# Shaping a minibinder against an EthD family reductase

The target is an EthD family reductase from unclassified Cyanobacteriota, and the sequence used here may be a single domain of it.

Target sequence: MTVSFFAIYKVPADKAVFDAHYFGTHRQLAQAIPGLLDYRINRVVASQMGESDLHMIVELVFESHSALKAAMASPQAKVAAQDVLKFGGEVVRFYVTEPASGPVI

Its site combines helical residues from Leu68 to Lys86, a loop from Gly89 to Val91, and the strand residues Phe5, Val92, Arg93, Phe94 and Val96.

The starting minibinder, 88 residues long: MKKLKKDDDDDDDNEELLEEIKEALKEAKKALKEYKGFDFDFLIDALDDVYDEASSVSVGNSKKAKRIYRLAQNIIDFSVFMKDLLNN

Here is the predicted structure of the unmutated complex.
Amino acid sequence: MTVSFFAIYKVPADKAVFDAHYFGTHRQLAQAIPGLLDYRINRVVASQMGESDLHMIVELVFESHSALKAAMASPQAKVAAQDVLKFGGEVVRFYVTEPASGPVI
Amino acid sequence: MKKLKKDDDDDDDNEELLEEIKEALKEAKKALKEYKGFDFDFLIDALDDVYDEASSVSVGNSKKAKRIYRLAQNIIDFSVFMKDLLNN
């Protein structure tokens, strides 16, 4: 059962500046995190509420909770975390998710 | 009997917010320093940086004070999240 680490970004003060740094620097740092099975970067282009309060939804997929924990303890994740605090510290929220198939047990 | 507080509510509110968050930043830093399984130097540095911003900002600069409060809260939350993630 895979698990995912989500980074969800609210709309930043300047989308162009945010995107330039994300794709020019941060993406390479995040790609270096060990154990990644998949790395999905989704720009929010429409919202039921009109203008979205979210700018970007990012998912890092890992094999297990143990793989995620080891990845987040890595020096590569530390570098990525330092970077996200610089360009996105005001707007980022993090979540860990697992596939859901029924009620919480 | 009428307090100057009504005319200075934003300054008093910002001062209270900044003091509240400075205490929370100290507690978050203490919790990270007590954790033995991982070196949180990058988070401790971020907590220290925003503590310094909170200490130097003018309470009359309401926009900046509230932004610092939000940033500090987010870094505190991230510190708790990382500690919990690595501890479990």

Every structure and binding outcome here is a computed prediction, with no measurement behind it.

## Phe38→Tyr, Asn74→Gln and Leu86→Arg

A binder with Phe38→Tyr, Asn74→Gln and Leu86→Arg outperforms the starting design: agree or disagree? Disagree; it is predicted to bind far worse.

In a binder loop, Tyr38 keeps the contact with target Ala73 but loses Lys78. In helix 3, Gln74 merely rests against target Glu90, whereas asparagine hydrogen-bonds to Arg93 and the backbone of Gly89 and Val92. Binder Arg86 gives up target Lys69 and Met72 and only grazes Ala73. Any of these losses could matter, and the starting design stays.

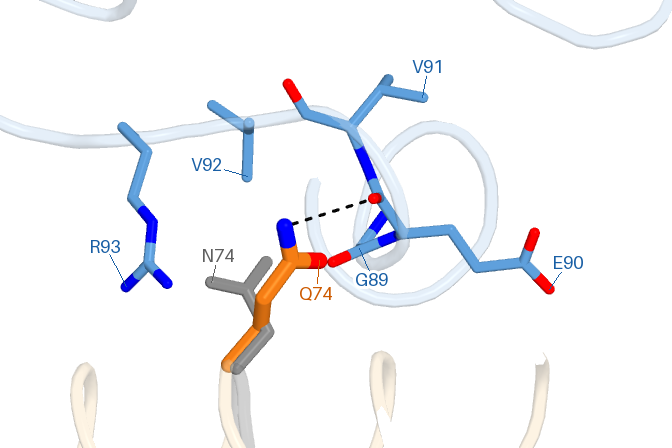
Asn74→Gln, with the old side chain gray, the new one orange and target residues Gly89 to Arg93 blue. Dashes in these pictures mark polar contacts in a single prediction; the discussion ignores those that don't recur across predictions.

## Phe42→Tyr

How does Phe42→Tyr look for binding? Promising: predicted binding improves.

In binder helix 2, phenylalanine lies against target Lys78, Ala81 and Gln82, while tyrosine keeps Lys78 and Ala81. No new contact explains the gain, though a ring with a hydroxyl may suit this partly polar surface. Tyr42 is carried forward.

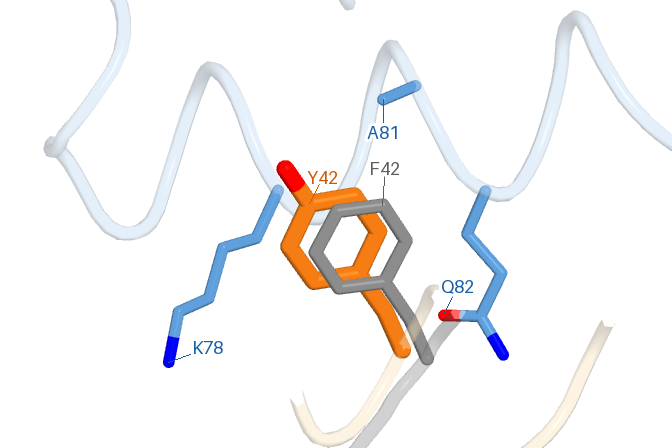
Phe42→Tyr beside target Lys78, Ala81 and Gln82.

## Asp39→Ala and Leu43→Phe

What is the verdict on Asp39→Ala with Leu43→Phe? Detrimental to predicted binding.

Binder loop residue 39 only brushes target Lys78 in either form. In helix 2, Phe43 settles against target Leu85, which leucine hardly reaches. Binder Ile75 and Met82 gain packing too, and binder Phe78 trades target Ala81 for Val84. Losing a negative charge near a lysine, or disturbing that ring, might outweigh the added packing. Neither replacement is kept.

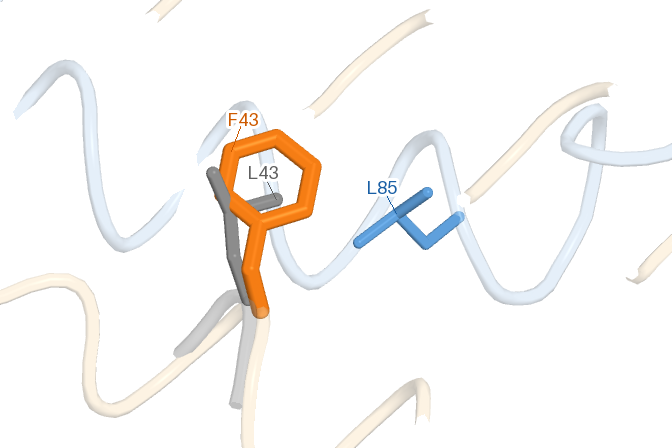
Leu43→Phe beside target Leu85.

## Phe81→Leu

The Phe81→Leu variant beats the best design so far: agree or disagree? Agree, it is predicted to bind better.

From binder helix 3, phenylalanine spans target strand residues Phe5, Phe94 and Val96, while leucine touches only Phe94. However, binder Asp77 now presses against target Arg93, and binder Met82 against target Met72. The smaller hydrophobic side chain may let its neighbours seat better. Leu81 is kept.

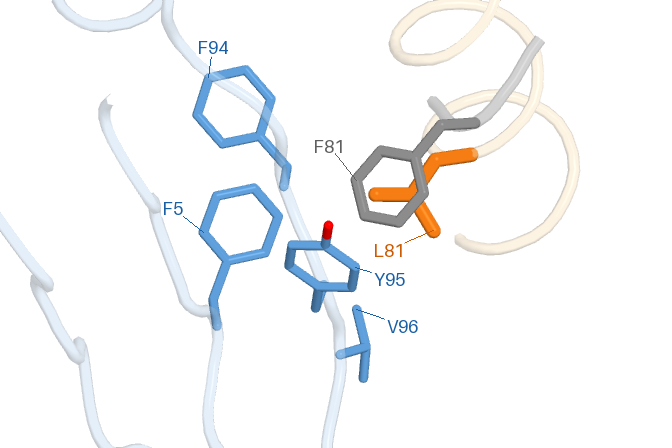
Phe81→Leu with target Phe5, Phe94, Tyr95 and Val96.

## Lys3→Gln

How does Lys3→Gln look for binding? Unremarkable, with predicted binding about the same.

Neither side chain at this position in binder helix 1 makes lasting contact with the target, which probably explains why the charge matters little. Binder Arg70 gains a hydrogen bond to the backbone of target Glu90, without evident benefit. Lys3 stays.

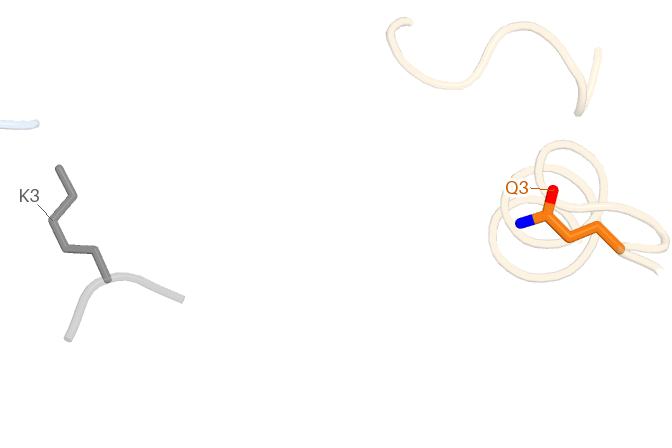
Lys3→Gln, with the old binder laid onto the new pose and no target residue near enough to draw.

## Ala46→Phe

What is the verdict on Ala46→Phe? Neutral for predicted binding.

In binder helix 2, alanine scarcely reaches target Leu85, whereas phenylalanine covers Leu85 and Gln82. Binder Met82 also reaches target Phe5. Against that, binder Asp41 loses its salt bridge to target Lys78, and binder Tyr42 leaves target Ala81. The gains and losses may cancel, and the replacement is not kept.

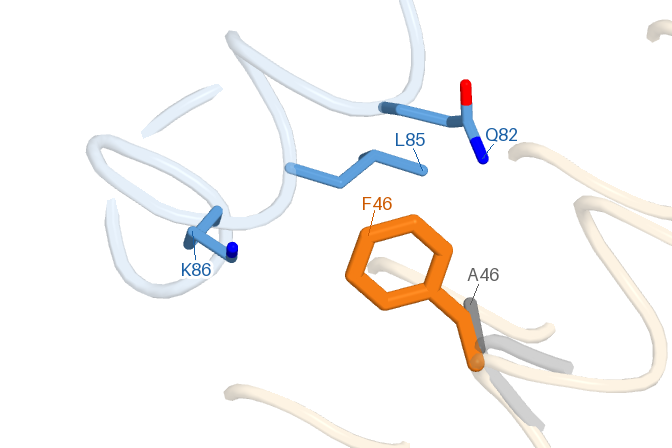
Ala46→Phe beside target Gln82, Leu85 and Lys86.

## Ala46→Leu and Leu85→Ile

Combining Ala46→Leu and Leu85→Ile improves the binder: agree or disagree? Agree, modelled binding is better.

Binder Leu46 reaches target Leu85 and Lys86, where it can meet nonpolar carbons that alanine largely misses. In helix 3, binder Ile85 retains target Leu68 and Met72 and adds Phe5, Lys69 and Val96, so its branched shape seems to fit where helix meets strands. Binder Tyr42 and Leu86 lose some packing. The credit cannot be divided, and both replacements go forward.

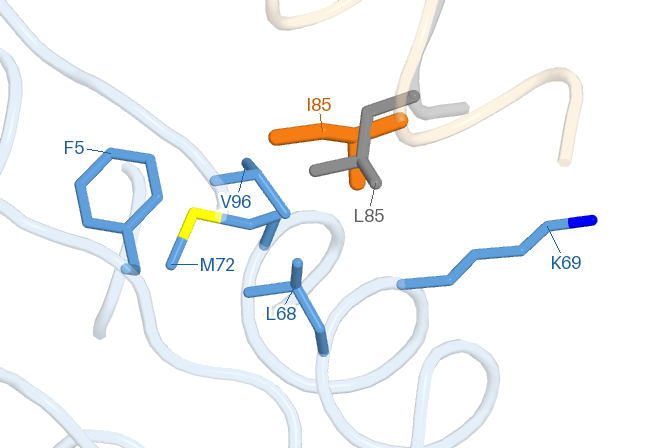
Binder Leu85→Ile among target Phe5, Leu68, Lys69, Met72 and Val96.

## Tyr42→Asn, Leu46→Phe and Arg67→Lys

How do Tyr42→Asn, Leu46→Phe and Arg67→Lys look together? Poor; predicted binding deteriorates sharply.

Binder Asn42 makes a backbone hydrogen bond with target Gln82 but lacks the ring that lies across Lys78 and Gln82. Binder Phe46 holds target Lys86 and loses Leu85. In helix 3, Lys67 preserves arginine's packing and salt bridge with target Glu90. Thinner packing along binder helix 2 is therefore the likelier cause, and all three are discarded.

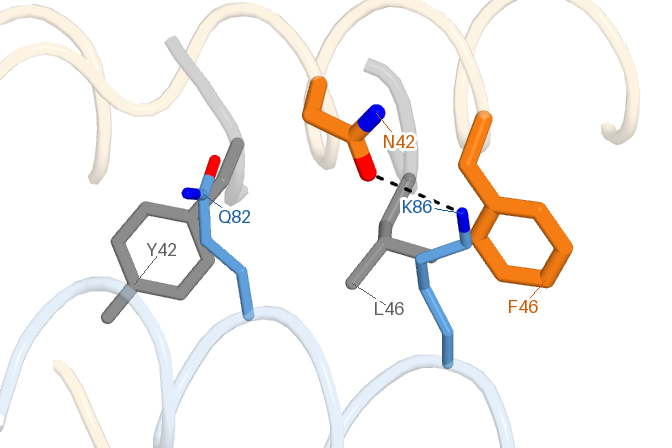
Leu46→Phe and Tyr42→Asn near target Gln82 and Lys86, with the old binder laid onto the new pose.

## Arg70→Phe

What is the verdict on Arg70→Phe? Detrimental, according to the prediction.

In binder helix 3, arginine skims target Glu90, and phenylalanine finds no stable partner. Binder Asn74 loses a hydrogen bond to that glutamate's backbone, while binder Tyr42 and Met82 gain packing. These mixed changes do not clearly explain the decline. The variant is set aside.

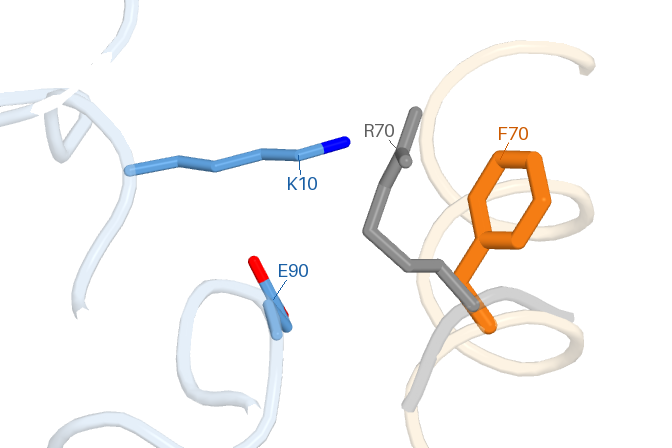
Arg70→Phe with target Lys10 and Glu90.

## Ile21→Ala, Arg70→Phe and Leu71→Lys

The variant with Ile21→Ala, Arg70→Phe and Leu71→Lys beats the best design so far: agree or disagree? Agree, it is expected to bind better.

In binder helix 3, Lys71 keeps leucine's packing against target Gly89 and Glu90 and adds a hydrogen bond to the backbone of target Lys86. Lysine can do both, having a carbon chain tipped with a donor. Binder Phe70 only grazes the target loop, and residue 21 in helix 1 has no lasting target contact in either form.

Elsewhere, binder Tyr42 gains a backbone hydrogen bond with target Gln82 and binder Phe78 reaches target Met72, while binder Asn74 and Ile85 lose target Glu90 and Phe5, respectively. Since Arg70→Phe alone is unfavorable, Lys71 is a plausible contributor, but its effect is not isolated. All three are carried forward.

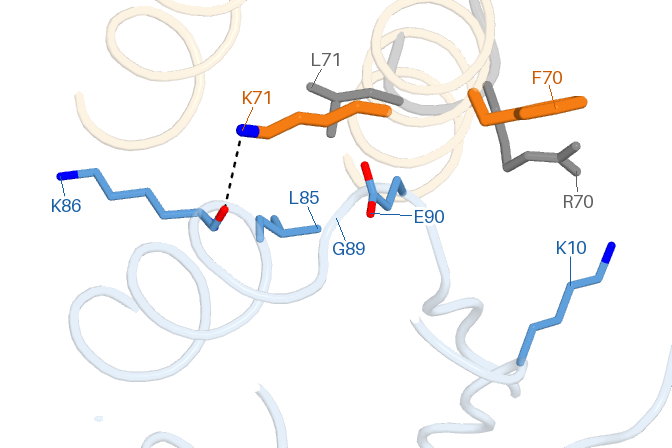
Leu71→Lys and Arg70→Phe with target Lys10, Leu85, Lys86, Gly89 and Glu90.

## Asn74→Gln

How does Asn74→Gln look on its own? Poor; computed binding weakens.

Binder Gln74 still hydrogen-bonds to target Arg93 and the Val92 backbone, but the bond to the Gly89 backbone becomes simple packing. Binder Lys71 and Ile75 lose packing as well, although binder Ile85 regains target Phe5. The extra methylene probably makes the amide's reach too long for this loop. Asn74 stays.

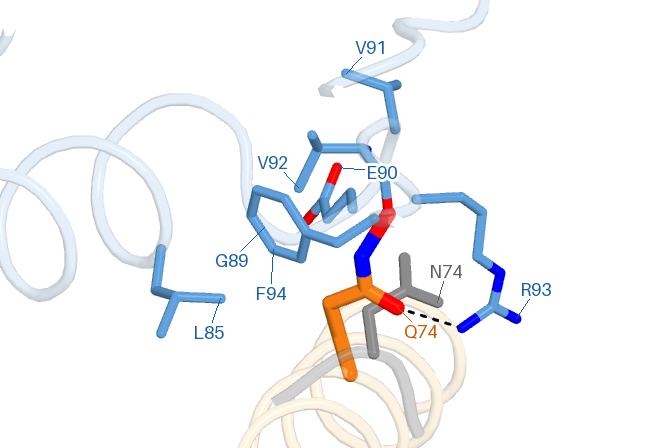
Asn74→Gln with target Leu85 and Gly89 through Phe94.

## Phe78→Gln

What is the verdict on Phe78→Gln? Strongly detrimental to predicted binding.

From binder helix 3, the ring touches target Met72, Ala81, Leu85 and Phe94, and glutamine retains only Phe94. Some packing appears elsewhere, but binder Asp39, Tyr42 and Leu46 lose contacts along the target's helical surface. A polar amide seems a poor filling for this hydrophobic patch, so Phe78 remains.

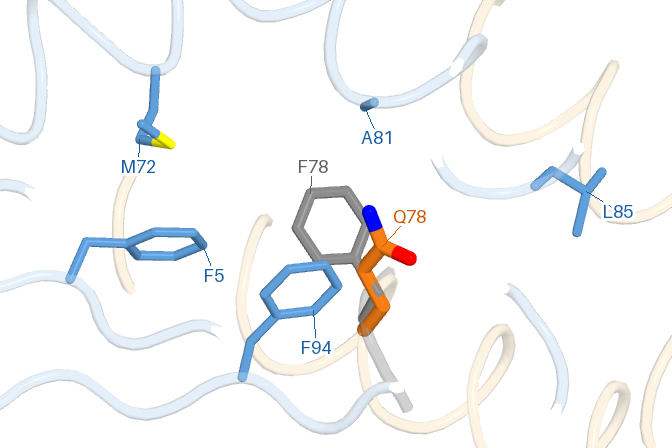
Phe78→Gln among target Phe5, Met72, Ala81, Leu85 and Phe94.

## Ile75→Leu and Leu81→Phe

Pairing Ile75→Leu with Leu81→Phe improves the binder: agree or disagree? Disagree; modelled binding is far worse.

Residue 75 in binder helix 3 meets target Leu85 either way. Binder Phe81 spreads beyond target Phe94 to Phe5, Tyr95 and Val96, yet binder Tyr42 loses its hydrogen bond with target Gln82, and binder Phe78 and Ile85 lose target Met72 and Leu68, respectively. This fits the earlier suggestion that a ring here hinders its neighbours, though Leu75 may share the blame. Neither is kept.

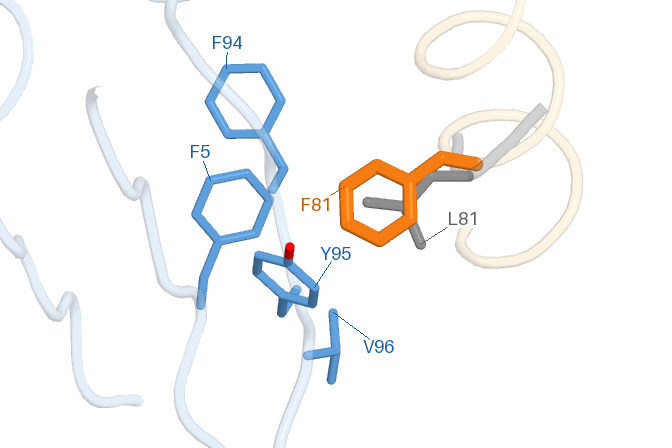
Leu81→Phe with target Phe5, Phe94, Tyr95 and Val96.

## Phe38→His

How does Phe38→His look for binding? Poor; predicted binding declines.

Phenylalanine rests the binder loop on target Ala73 and Lys78, whereas histidine makes no persistent contact. Binder Asp39 exchanges its backbone hydrogen bond with target Lys78 for a salt bridge. Binder Tyr42 and Leu46 lose contacts, while Met82 and Ile85 reach target Phe5. The smaller, more polar ring may hold this edge less well, and Phe38 stays.

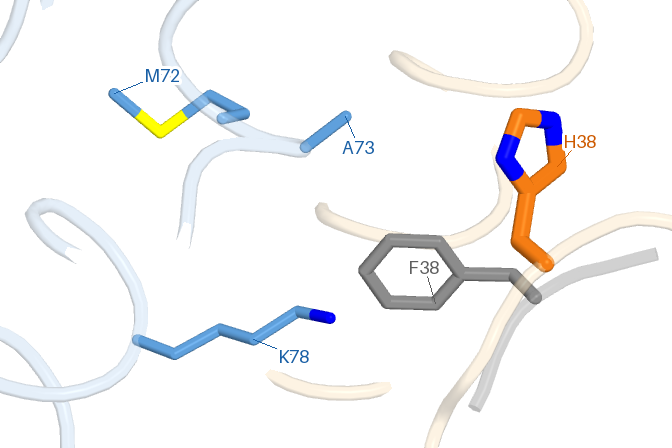
Phe38→His near target Met72, Ala73 and Lys78.

## Leu46→Pro, Phe78→Glu and Leu81→Ala

What is the verdict on Leu46→Pro, Phe78→Glu and Leu81→Ala? Severely detrimental in the prediction.

The binder shifts on the target. Its Glu78 abandons target Met72, Ala81 and Leu85 for the strand, forming a salt bridge with Arg93 and a hydrogen bond to the Phe94 backbone. Binder Ala81 loses target Phe94. Binder Pro46 keeps leucine's partners, but proline tends to disrupt helices. The new polar bonds apparently cannot offset these combined costs, and nothing is carried forward.

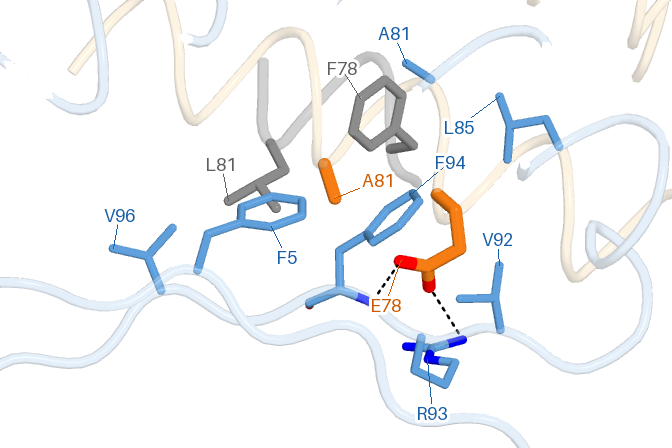
Phe78→Glu and Leu81→Ala with target Phe5, Ala81, Leu85, Val92 to Phe94, and Val96.

## Phe38→Met

The Phe38→Met variant beats the best design so far: agree or disagree? Disagree; it is predicted to bind worse.

Like histidine, methionine fails to hold target Ala73 and Lys78, and binder Asp39 again switches to a salt bridge. Binder Asn74 and Met82 gain contacts, while Tyr42 and Phe78 lose some. Hydrophobicity alone seems insufficient, suggesting that the flat, rigid ring matters too. Phe38 is retained.

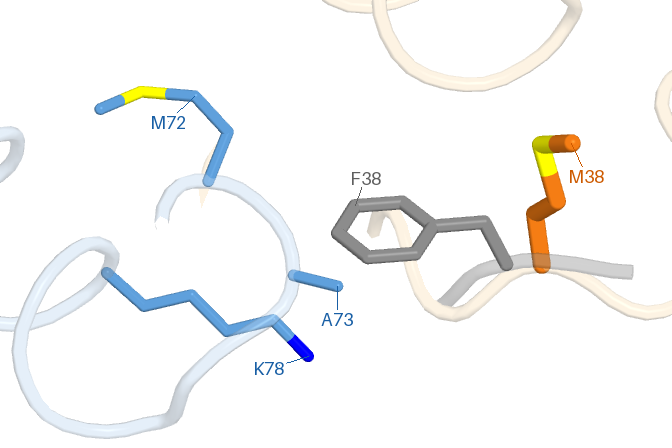
Phe38→Met near target Met72, Ala73 and Lys78.

## Arg67→Tyr

How does Arg67→Tyr look for binding? Unremarkable, with computed binding essentially unchanged.

Binder Tyr67 still leans on target Glu90 but cannot form arginine's salt bridge. Binder Phe70 and Lys71 add packing on target Glu90 and Lys86, respectively. Either this compensates or the bridge contributes little. Arg67 stays.

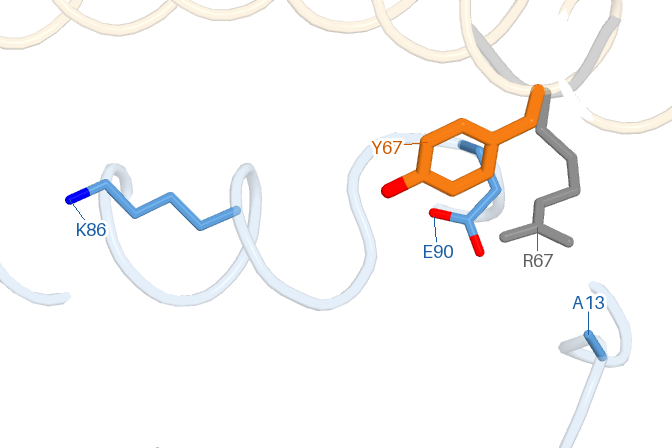
Arg67→Tyr with target Ala13, Lys86 and Glu90.

## Arg67→Met

What is the verdict on Arg67→Met? Neutral for predicted binding.

Binder Met67 also keeps the packing against target Glu90 and loses the salt bridge, this time with no gains elsewhere. The charge pair thus appears dispensable, as is common where water competes for both partners. The replacement is not adopted.

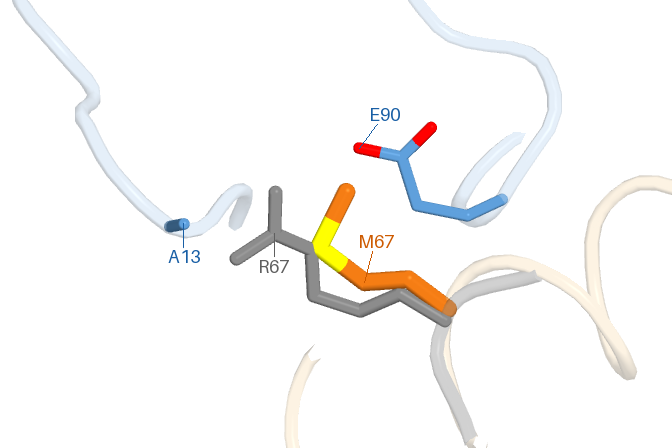
Arg67→Met with target Ala13 and Glu90.

## The resulting design

The best design overall carries Ile21→Ala, Phe42→Tyr, Ala46→Leu, Arg70→Phe, Leu71→Lys, Phe81→Leu and Leu85→Ile. It is predicted to bind far better than the start, and its interface is modelled with confidence.

Final sequence: MKKLKKDDDDDDDNEELLEEAKEALKEAKKALKEYKGFDFDYLIDLLDDVYDEASSVSVGNSKKAKRIYFKAQNIIDFSVLMKDILNN

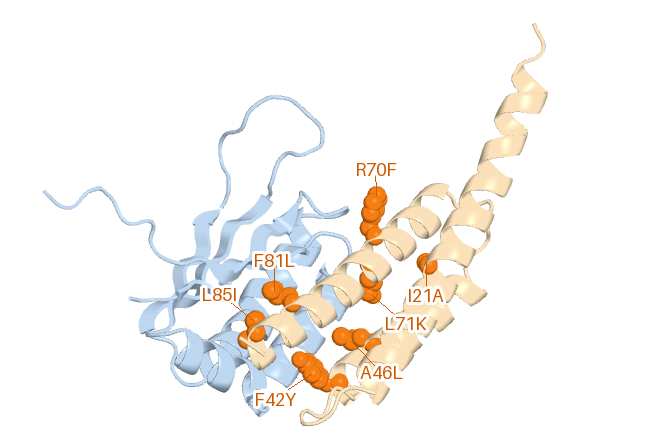
The final complex, with the target pale blue, the binder pale orange and side chains that differ from the start as orange spheres.

## What this target wants from a binder

The predictions favor a hydrophobic centre on binder helix 3. Its Phe78 bridges target Met72, Ala81, Leu85 and Phe94, and leucine at binder position 81 does better than phenylalanine despite touching less. Binder Ile85, against target Leu68, Met72 and Val96, is favored jointly with Leu46 in helix 2, which covers target Leu85.

Beside target Lys78, they favor rings: a nonpolar phenylalanine at binder position 38 and tyrosine at 42. Around the target loop, they favor well-placed polar groups, notably the short amide of binder Asn74 bonding to target Gly89, Val92 and Arg93. Binder Lys71 and Asp77 add a hydrogen bond to the target Lys86 backbone and a salt bridge to Arg93, respectively, though neither is tested alone. Binder position 67 tolerates tyrosine or methionine in place of its charge.

The predictions disfavor a polar side chain at binder position 78, a longer amide at 74, and histidine or methionine at 38. They also give no reward for phenylalanine at 43, 46 or 81, where the ring's added contacts come with losses elsewhere in the interface.